The target is the nucleoid-associated protein NMS_2522 from Flavobacteriaceae.

Target sequence: MLGDMMGMMGKLKETQQKVEDTKKRMSTVLIDEKSSDGLINITVTADRQIKTIEIADELLEDKEQLEDYLILNLNKALNRASEIYDKEVAAVASEGMPNIPGMDMFK

Starting nanobody, numbered sequentially rather than by an antibody scheme: EVQLVESGGGLVQPGGSLTLSCAASGSIDNVNFEAWYRQAPGKKRELVAGILFGEIIAYMDSVKGRFTISRDNAKNSVYLQMNSLRAEDTAVYYCTALVDDEETGKLQLYWGQGTLVTVSS

All structures and binding effects described here are computed, and would need to be confirmed by experiment.

## Mutant 1

The variant carrying glycine 50 to valine, alanine 58 to serine, leucine 98 to tyrosine and leucine 107 to phenylalanine is predicted to bind more weakly than the starting design, which remains the template. In the template, Ala58 rests on target Met105 and Phe106, Leu98 on target Pro98, and Leu107 on target Met5, Met8 and Leu12. Larger side chains may crowd these sites, but the mutant cannot be placed reliably.

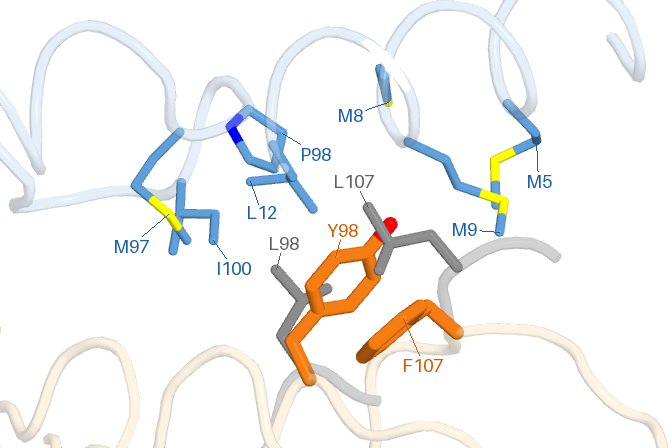
Leucine 107 to phenylalanine and leucine 98 to tyrosine, overlaid on the template's pose, with old side chains gray, new ones orange, and target residues including Met8, Leu12 and Pro98 blue. In every panel, a dashed line is a polar contact in that particular model; the text goes by what most predictions agree on, which may be fewer bonds.

## Mutant 2

Following phenylalanine 33 to isoleucine, glycine 50 to alanine, phenylalanine 53 to leucine and leucine 107 to tyrosine, the complex shows impaired predicted binding. The template's Phe33 lies against target Met97, Ile100, Met103 and Phe106. Losing that ring may matter, although no dependable structure emerges to test this.

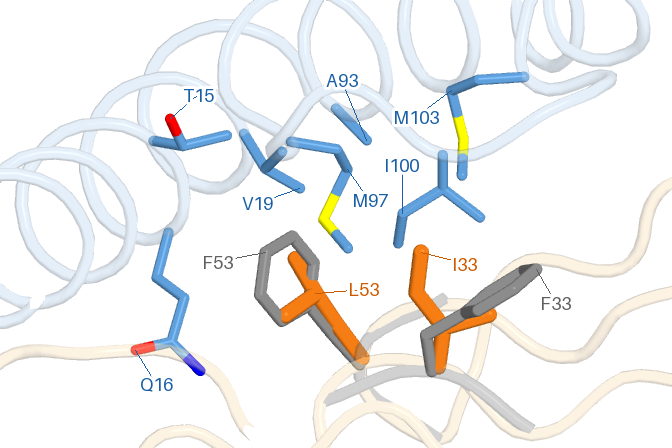
Phenylalanine 53 to leucine and phenylalanine 33 to isoleucine, overlaid on the template's pose near target Gln16, Met97 and Ile100.

## Mutant 3

Alanine 58 to arginine is predicted to favor binding, and gives the new template. This CDR2 position keeps its contacts with target Met105 and Phe106 and gains a salt bridge to target Asp86. Arginine probably suits the site because it can lie along a nonpolar patch while reaching an acid beyond. The binder's Glu55 also moves away from the like charge of target Glu20.

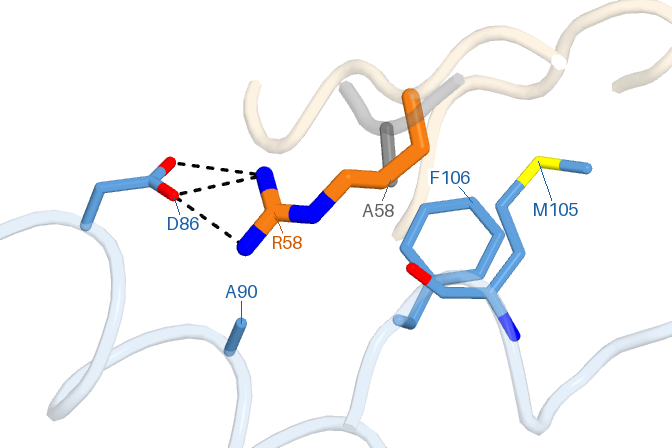
Alanine 58 to arginine, with target Asp86, Met105 and Phe106.

## Mutant 4

With arginine 58 to lysine, the interface is expected to become much weaker, and no reliable binding mode is found. Positive charge alone appears insufficient, perhaps because lysine lacks the broad guanidinium group that meets target Asp86. The contacts do not explain why lysine fares so poorly where alanine is tolerated.

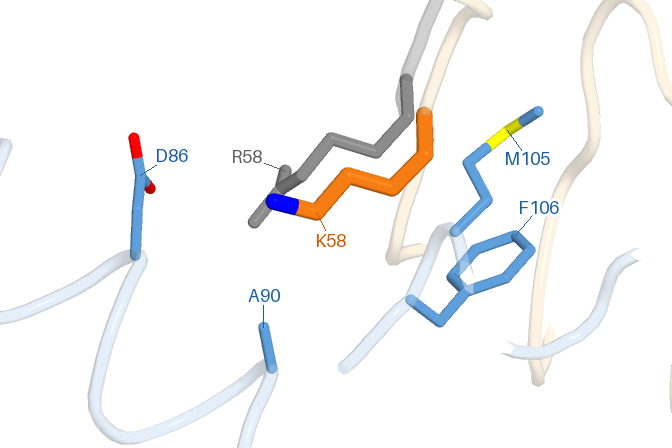
Arginine 58 to lysine, with target Asp86, Met105 and Phe106.

## Mutant 5

The computed effect on affinity of phenylalanine 33 to leucine with glycine 105 to glutamate is detrimental. In CDR1, Leu33 retains target Phe106 but loses Met97, Ile100 and Met103, while the binder's Glu105 only grazes target Met9. Poorer filling of the hydrophobic patch is a likely cause, though neither replacement is tested alone.

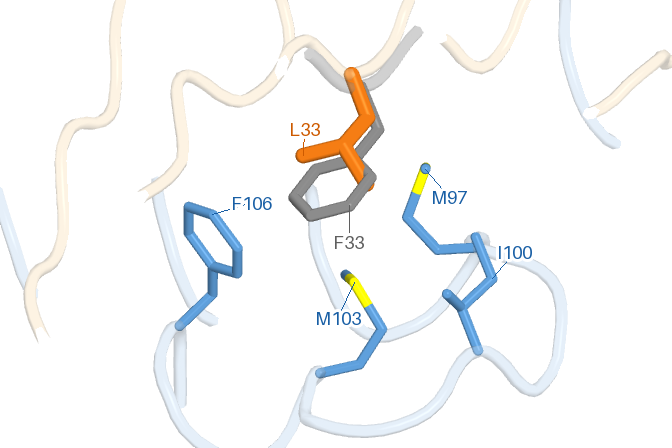
Phenylalanine 33 to leucine, with target Met97, Ile100, Met103 and Phe106.

## Mutant 6

The variant combining isoleucine 56 to tyrosine, arginine 58 to isoleucine and aspartate 100 to tryptophan is predicted to be a far weaker binder than the template. Its placement is uncertain, but Ile58 cannot form the salt bridge to target Asp86, and tyrosine may be too bulky against target Val89, Ala90 and Phe106.

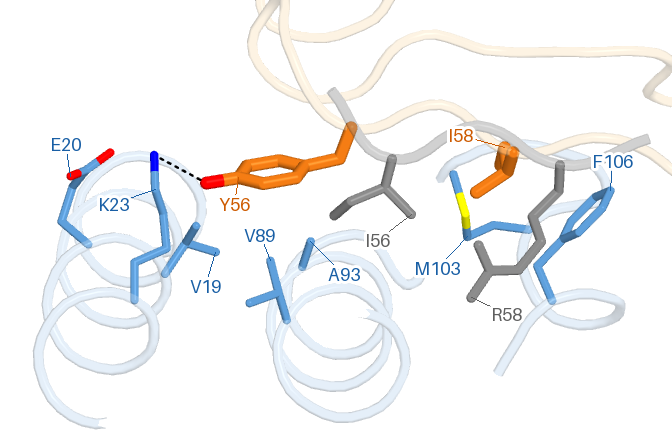
Isoleucine 56 to tyrosine and arginine 58 to isoleucine, with target Lys23, Val89 and Phe106.

## Mutant 7

After phenylalanine 53 to isoleucine, isoleucine 56 to valine, valine 99 to isoleucine and leucine 107 to valine, modelled binding improves, and all four enter the template. The binder's Val56 preserves the contacts with target Val89, Ala90 and Phe106, and its Val107 meets target Met9 as well as Leu12. Its Ile53, however, keeps target Met97 while giving up Thr15, Gln16 and Ala93, and position 99 still makes no lasting contact. The contacts alone do not account for the gain.

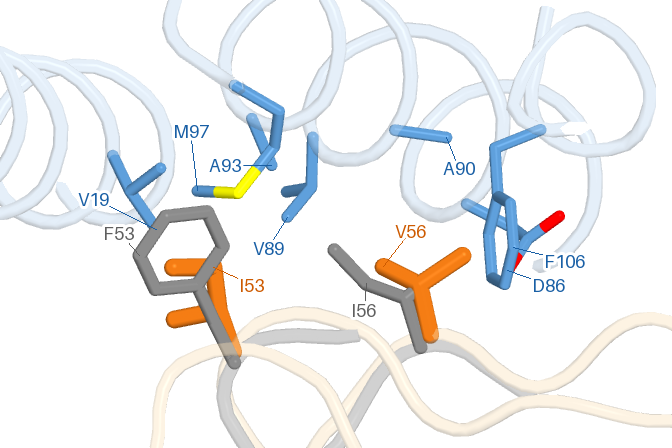
Phenylalanine 53 to isoleucine and isoleucine 56 to valine, with target Val89, Ala90 and Met97.

## Mutant 8

Arginine 58 to threonine with leucine 98 to threonine is computed to be strongly unfavorable, and yields no trustworthy complex. A short, polar threonine probably substitutes poorly both for the arginine that pairs with target Asp86 and for the leucine that covers target Leu12 and Pro98.

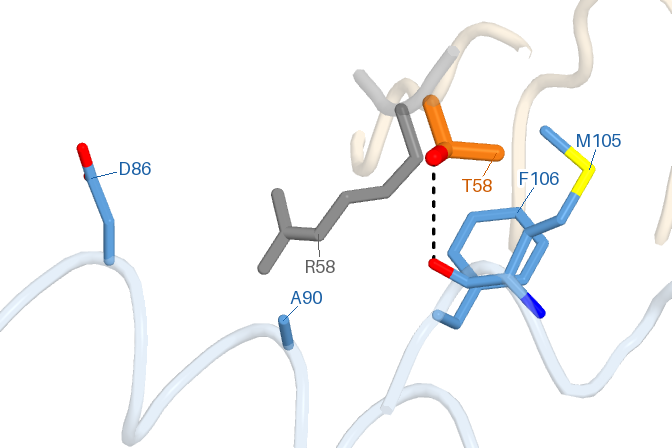
Arginine 58 to threonine, with target Asp86, Met105 and Phe106.

## Mutant 9

Under glutamate 55 to alanine, tyrosine 59 to tryptophan, lysine 106 to glutamate and valine 107 to glutamine, the interface is predicted to weaken greatly. The mutant removes the acid paired with target Lys23 and introduces a polar amide at a position facing target Met9 and Leu12. Either could contribute, but the bound geometry is unresolved.

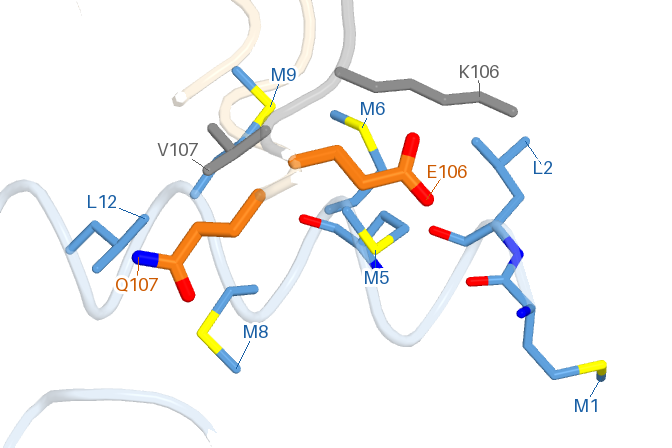
Valine 107 to glutamine and lysine 106 to glutamate, overlaid on the template's pose near target Leu2, Met9 and Leu12.

## Mutant 10

The expected effect on affinity of aspartate 100 to methionine, glycine 105 to aspartate and lysine 106 to glutamate is beneficial, and these CDR3 replacements are carried forward. Where Asp100 has no stable partner, Met100 lies against target Met9, Leu12 and Lys13. The two new acids merely brush target Met9. A flexible nonpolar chain on this helix is therefore the plausible source of the gain, although it is not isolated.

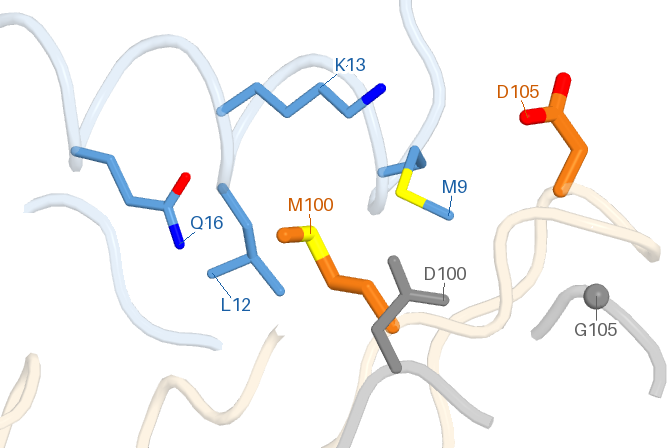
Aspartate 100 to methionine and glycine 105 to aspartate, with target Met9, Leu12 and Lys13.

## Mutant 11

The variant with asparagine 30 to glutamine, glycine 50 to lysine, arginine 58 to lysine and tyrosine 59 to methionine is predicted to bind far more weakly, without a well-defined orientation. Lysine at 58 is already damaging alone in mutant 4. A second lysine at 50 may add unwelcome bulk and charge beside target Phe106.

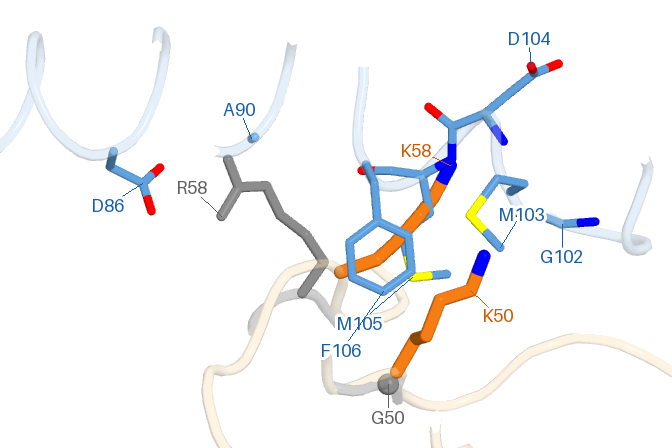
Arginine 58 to lysine and glycine 50 to lysine, overlaid on the template's pose near target Asp86, Met105 and Phe106.

## Mutant 12

Following valine 56 to isoleucine, arginine 58 to alanine and methionine 100 to aspartate, all returns to starting residues, computed binding is impaired. The binder's Ile56 keeps the valine's contacts, but Ala58 loses the salt bridge to target Asp86, and Asp100 loses target Met9 and Lys13. These losses fit the interpretations of mutants 3 and 10.

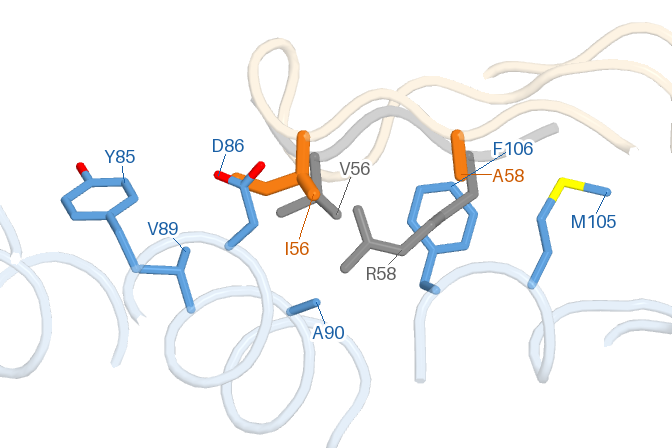
Valine 56 to isoleucine and arginine 58 to alanine, with target Asp86, Val89 and Phe106.

## Mutant 13

Glutamate 34 to leucine with glutamate 55 to aspartate is predicted to be unfavorable. Binder position 34 has no persistent target contact in either form. The shorter Asp55 keeps its charge but loses the salt bridge to target Lys23, suggesting that reach matters. That lysine instead hydrogen bonds to the backbone of binder Gly54, apparently without making up the difference.

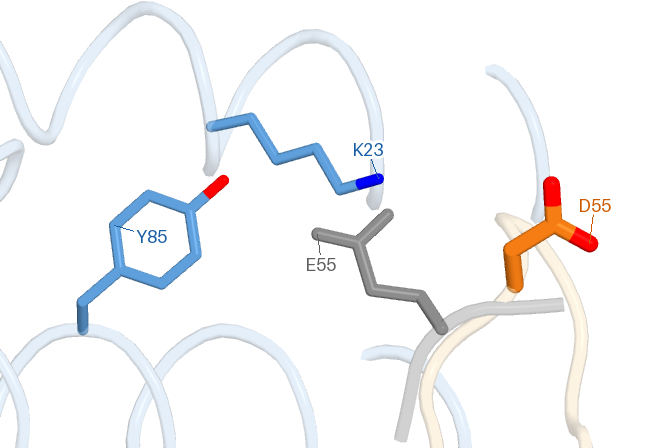
Glutamate 55 to aspartate, with target Lys23 and Tyr85.

## Mutant 14

With leucine 52 to alanine, the modelled interface becomes weaker. In CDR2, Leu52 spans target Ala93, Ser94, Met97, Met103 and Phe106, whereas alanine reaches only Phe106. The salt bridge from binder Glu55 to target Lys23 also disappears, so the leucine may both fill space and position its loop.

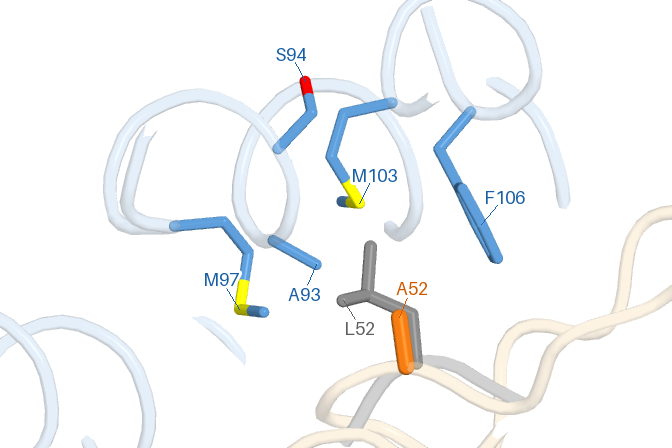
Leucine 52 to alanine, with target Ala93, Met97 and Phe106.

## Mutant 15

The predicted effect on affinity of aspartate 105 to lysine with leucine 109 to glutamine is severely detrimental. The new lysine settles on target Met9, and Gln109, like the leucine, only skims target Ile100. Elsewhere, binder Leu52, Ile53 and Met100 lose target Met103, Met97 and Lys13, respectively. This suggests a wider shift, but the local contacts do not explain so large a penalty.

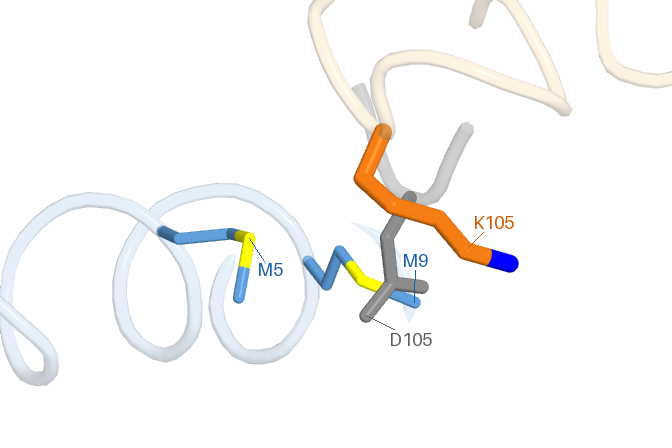
Aspartate 105 to lysine, with target Met5 and Met9.

## Mutant 16

The variant bearing asparagine 32 to valine and glutamine 108 to asparagine is predicted to be a stronger binder, and becomes the template. In CDR1, Asn32 rests on target Leu12 and hydrogen bonds to target Gln16, whereas Val32 touches these and target Met97 only lightly. Binder position 108 makes no consistent contact before or after. The contacts leave this improvement unexplained.

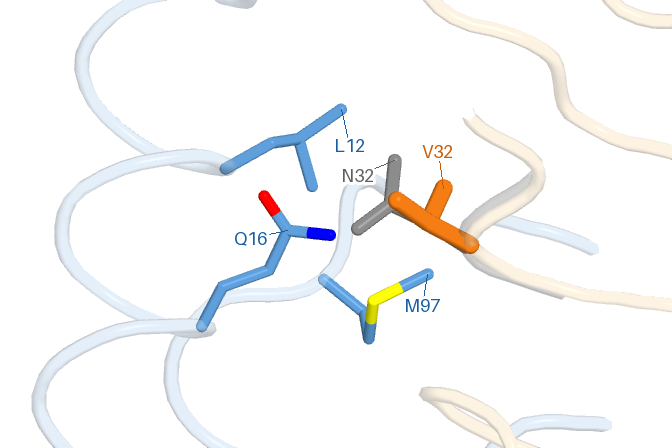
Asparagine 32 to valine, with target Leu12, Gln16 and Met97.

## Mutant 17

After arginine 58 to glycine, the complex shows reduced predicted binding. The salt bridge to target Asp86 vanishes, and contact with target Met105 and Phe106 becomes marginal. This single replacement supports the view that arginine supplies both charge pairing and nonpolar contact.

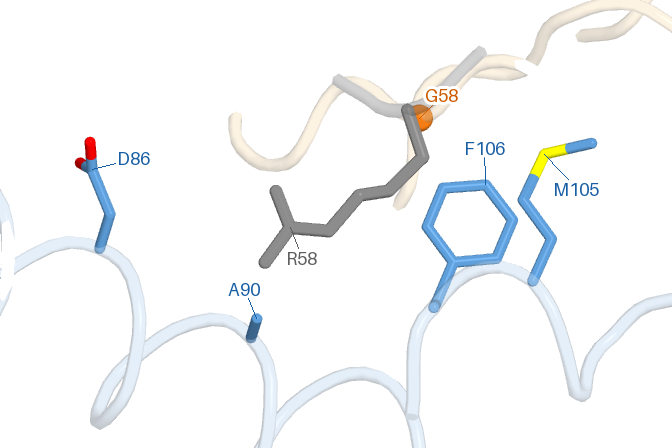
Arginine 58 to glycine, with target Asp86, Met105 and Phe106.

## Mutant 18

Asparagine 30 to leucine is computed to be unfavorable for binding. Both side chains sit at the fringe of the interface near target Gln16, but in the mutant, binder Met100 loses target Lys13. The effect may be indirect, since the local contacts offer no explanation.

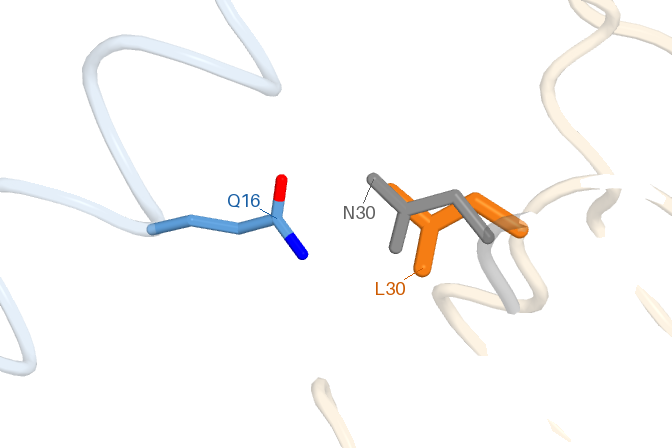
Asparagine 30 to leucine, with target Gln16.

## Mutant 19

Under glycine 50 to phenylalanine, leucine 52 to methionine, arginine 58 to tyrosine and methionine 100 to serine, the interface is expected to become far weaker. No credible arrangement is obtained, so the causes remain conjectural. The new rings may crowd target Phe106, tyrosine cannot form a salt bridge with target Asp86, and serine offers little surface to target Met9 and Leu12.

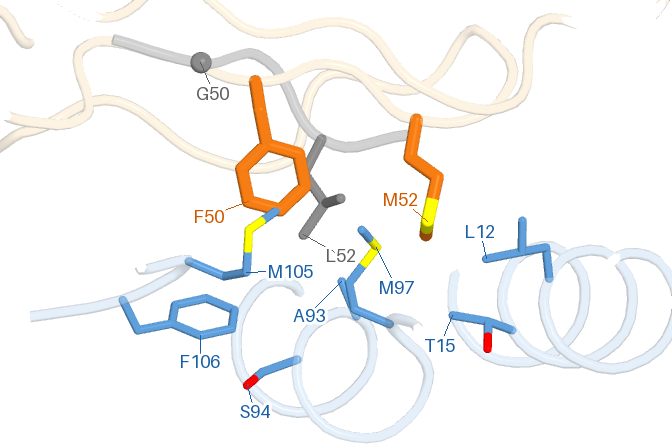
Leucine 52 to methionine and glycine 50 to phenylalanine, with target Ala93, Met97 and Phe106.

## The resulting design

The best design overall is mutant 16: EVQLVESGGGLVQPGGSLTLSCAASGSIDNVVFEAWYRQAPGKKRELVAGILIGEVIRYMDSVKGRFTISRDNAKNSVYLQMNSLRAEDTAVYYCTALIMDEETDEVNLYWGQGTLVTVSS

It accumulates the replacements of mutants 3, 7, 10 and 16 and is predicted to bind far better than the starting nanobody, with moderate confidence in the modelled interface.

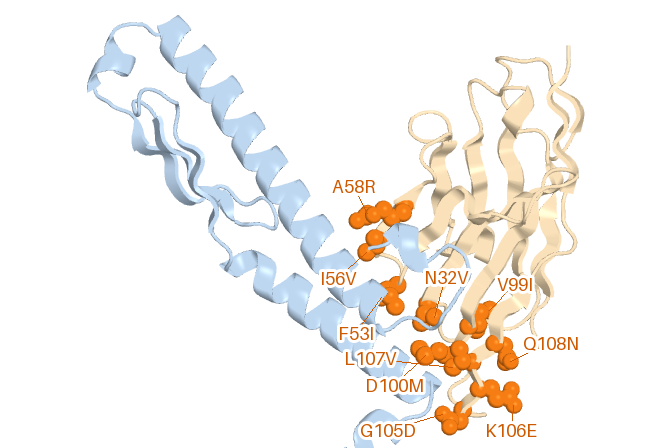
The whole final complex, with the target pale blue, the binder pale orange and side chains that differ from the start as orange spheres.

The predictions favor a binder that covers two largely nonpolar surfaces of the target. On the first, from target Val89 to Phe106, they favor an aromatic Phe33, a full-sized aliphatic Leu52, and compact branched residues at binder positions 53 and 56. Binder Leu47 and Leu98 extend this coverage, and Tyr37 hydrogen bonds to the backbone of target Pro101, though positions 37 and 47 are never varied. On the second, the helix bearing target Met8, Met9 and Leu12, they favor the binder's nonpolar Met100 and Val107.

Long charged side chains complete the modelled interface, with binder Arg58, Glu55 and the unvaried Glu102 pairing with target Asp86, Lys23 and Lys13, respectively. Single replacements support Arg58, Leu52 and the peripheral Asn30, while the other preferences rest on combined changes. The predictions argue against exchanging Arg58, even for lysine, or truncating Leu52. More tentatively, they disfavor removing the ring at binder position 33, enlarging Gly50, shortening Glu55, or placing polar residues at 100 and 107.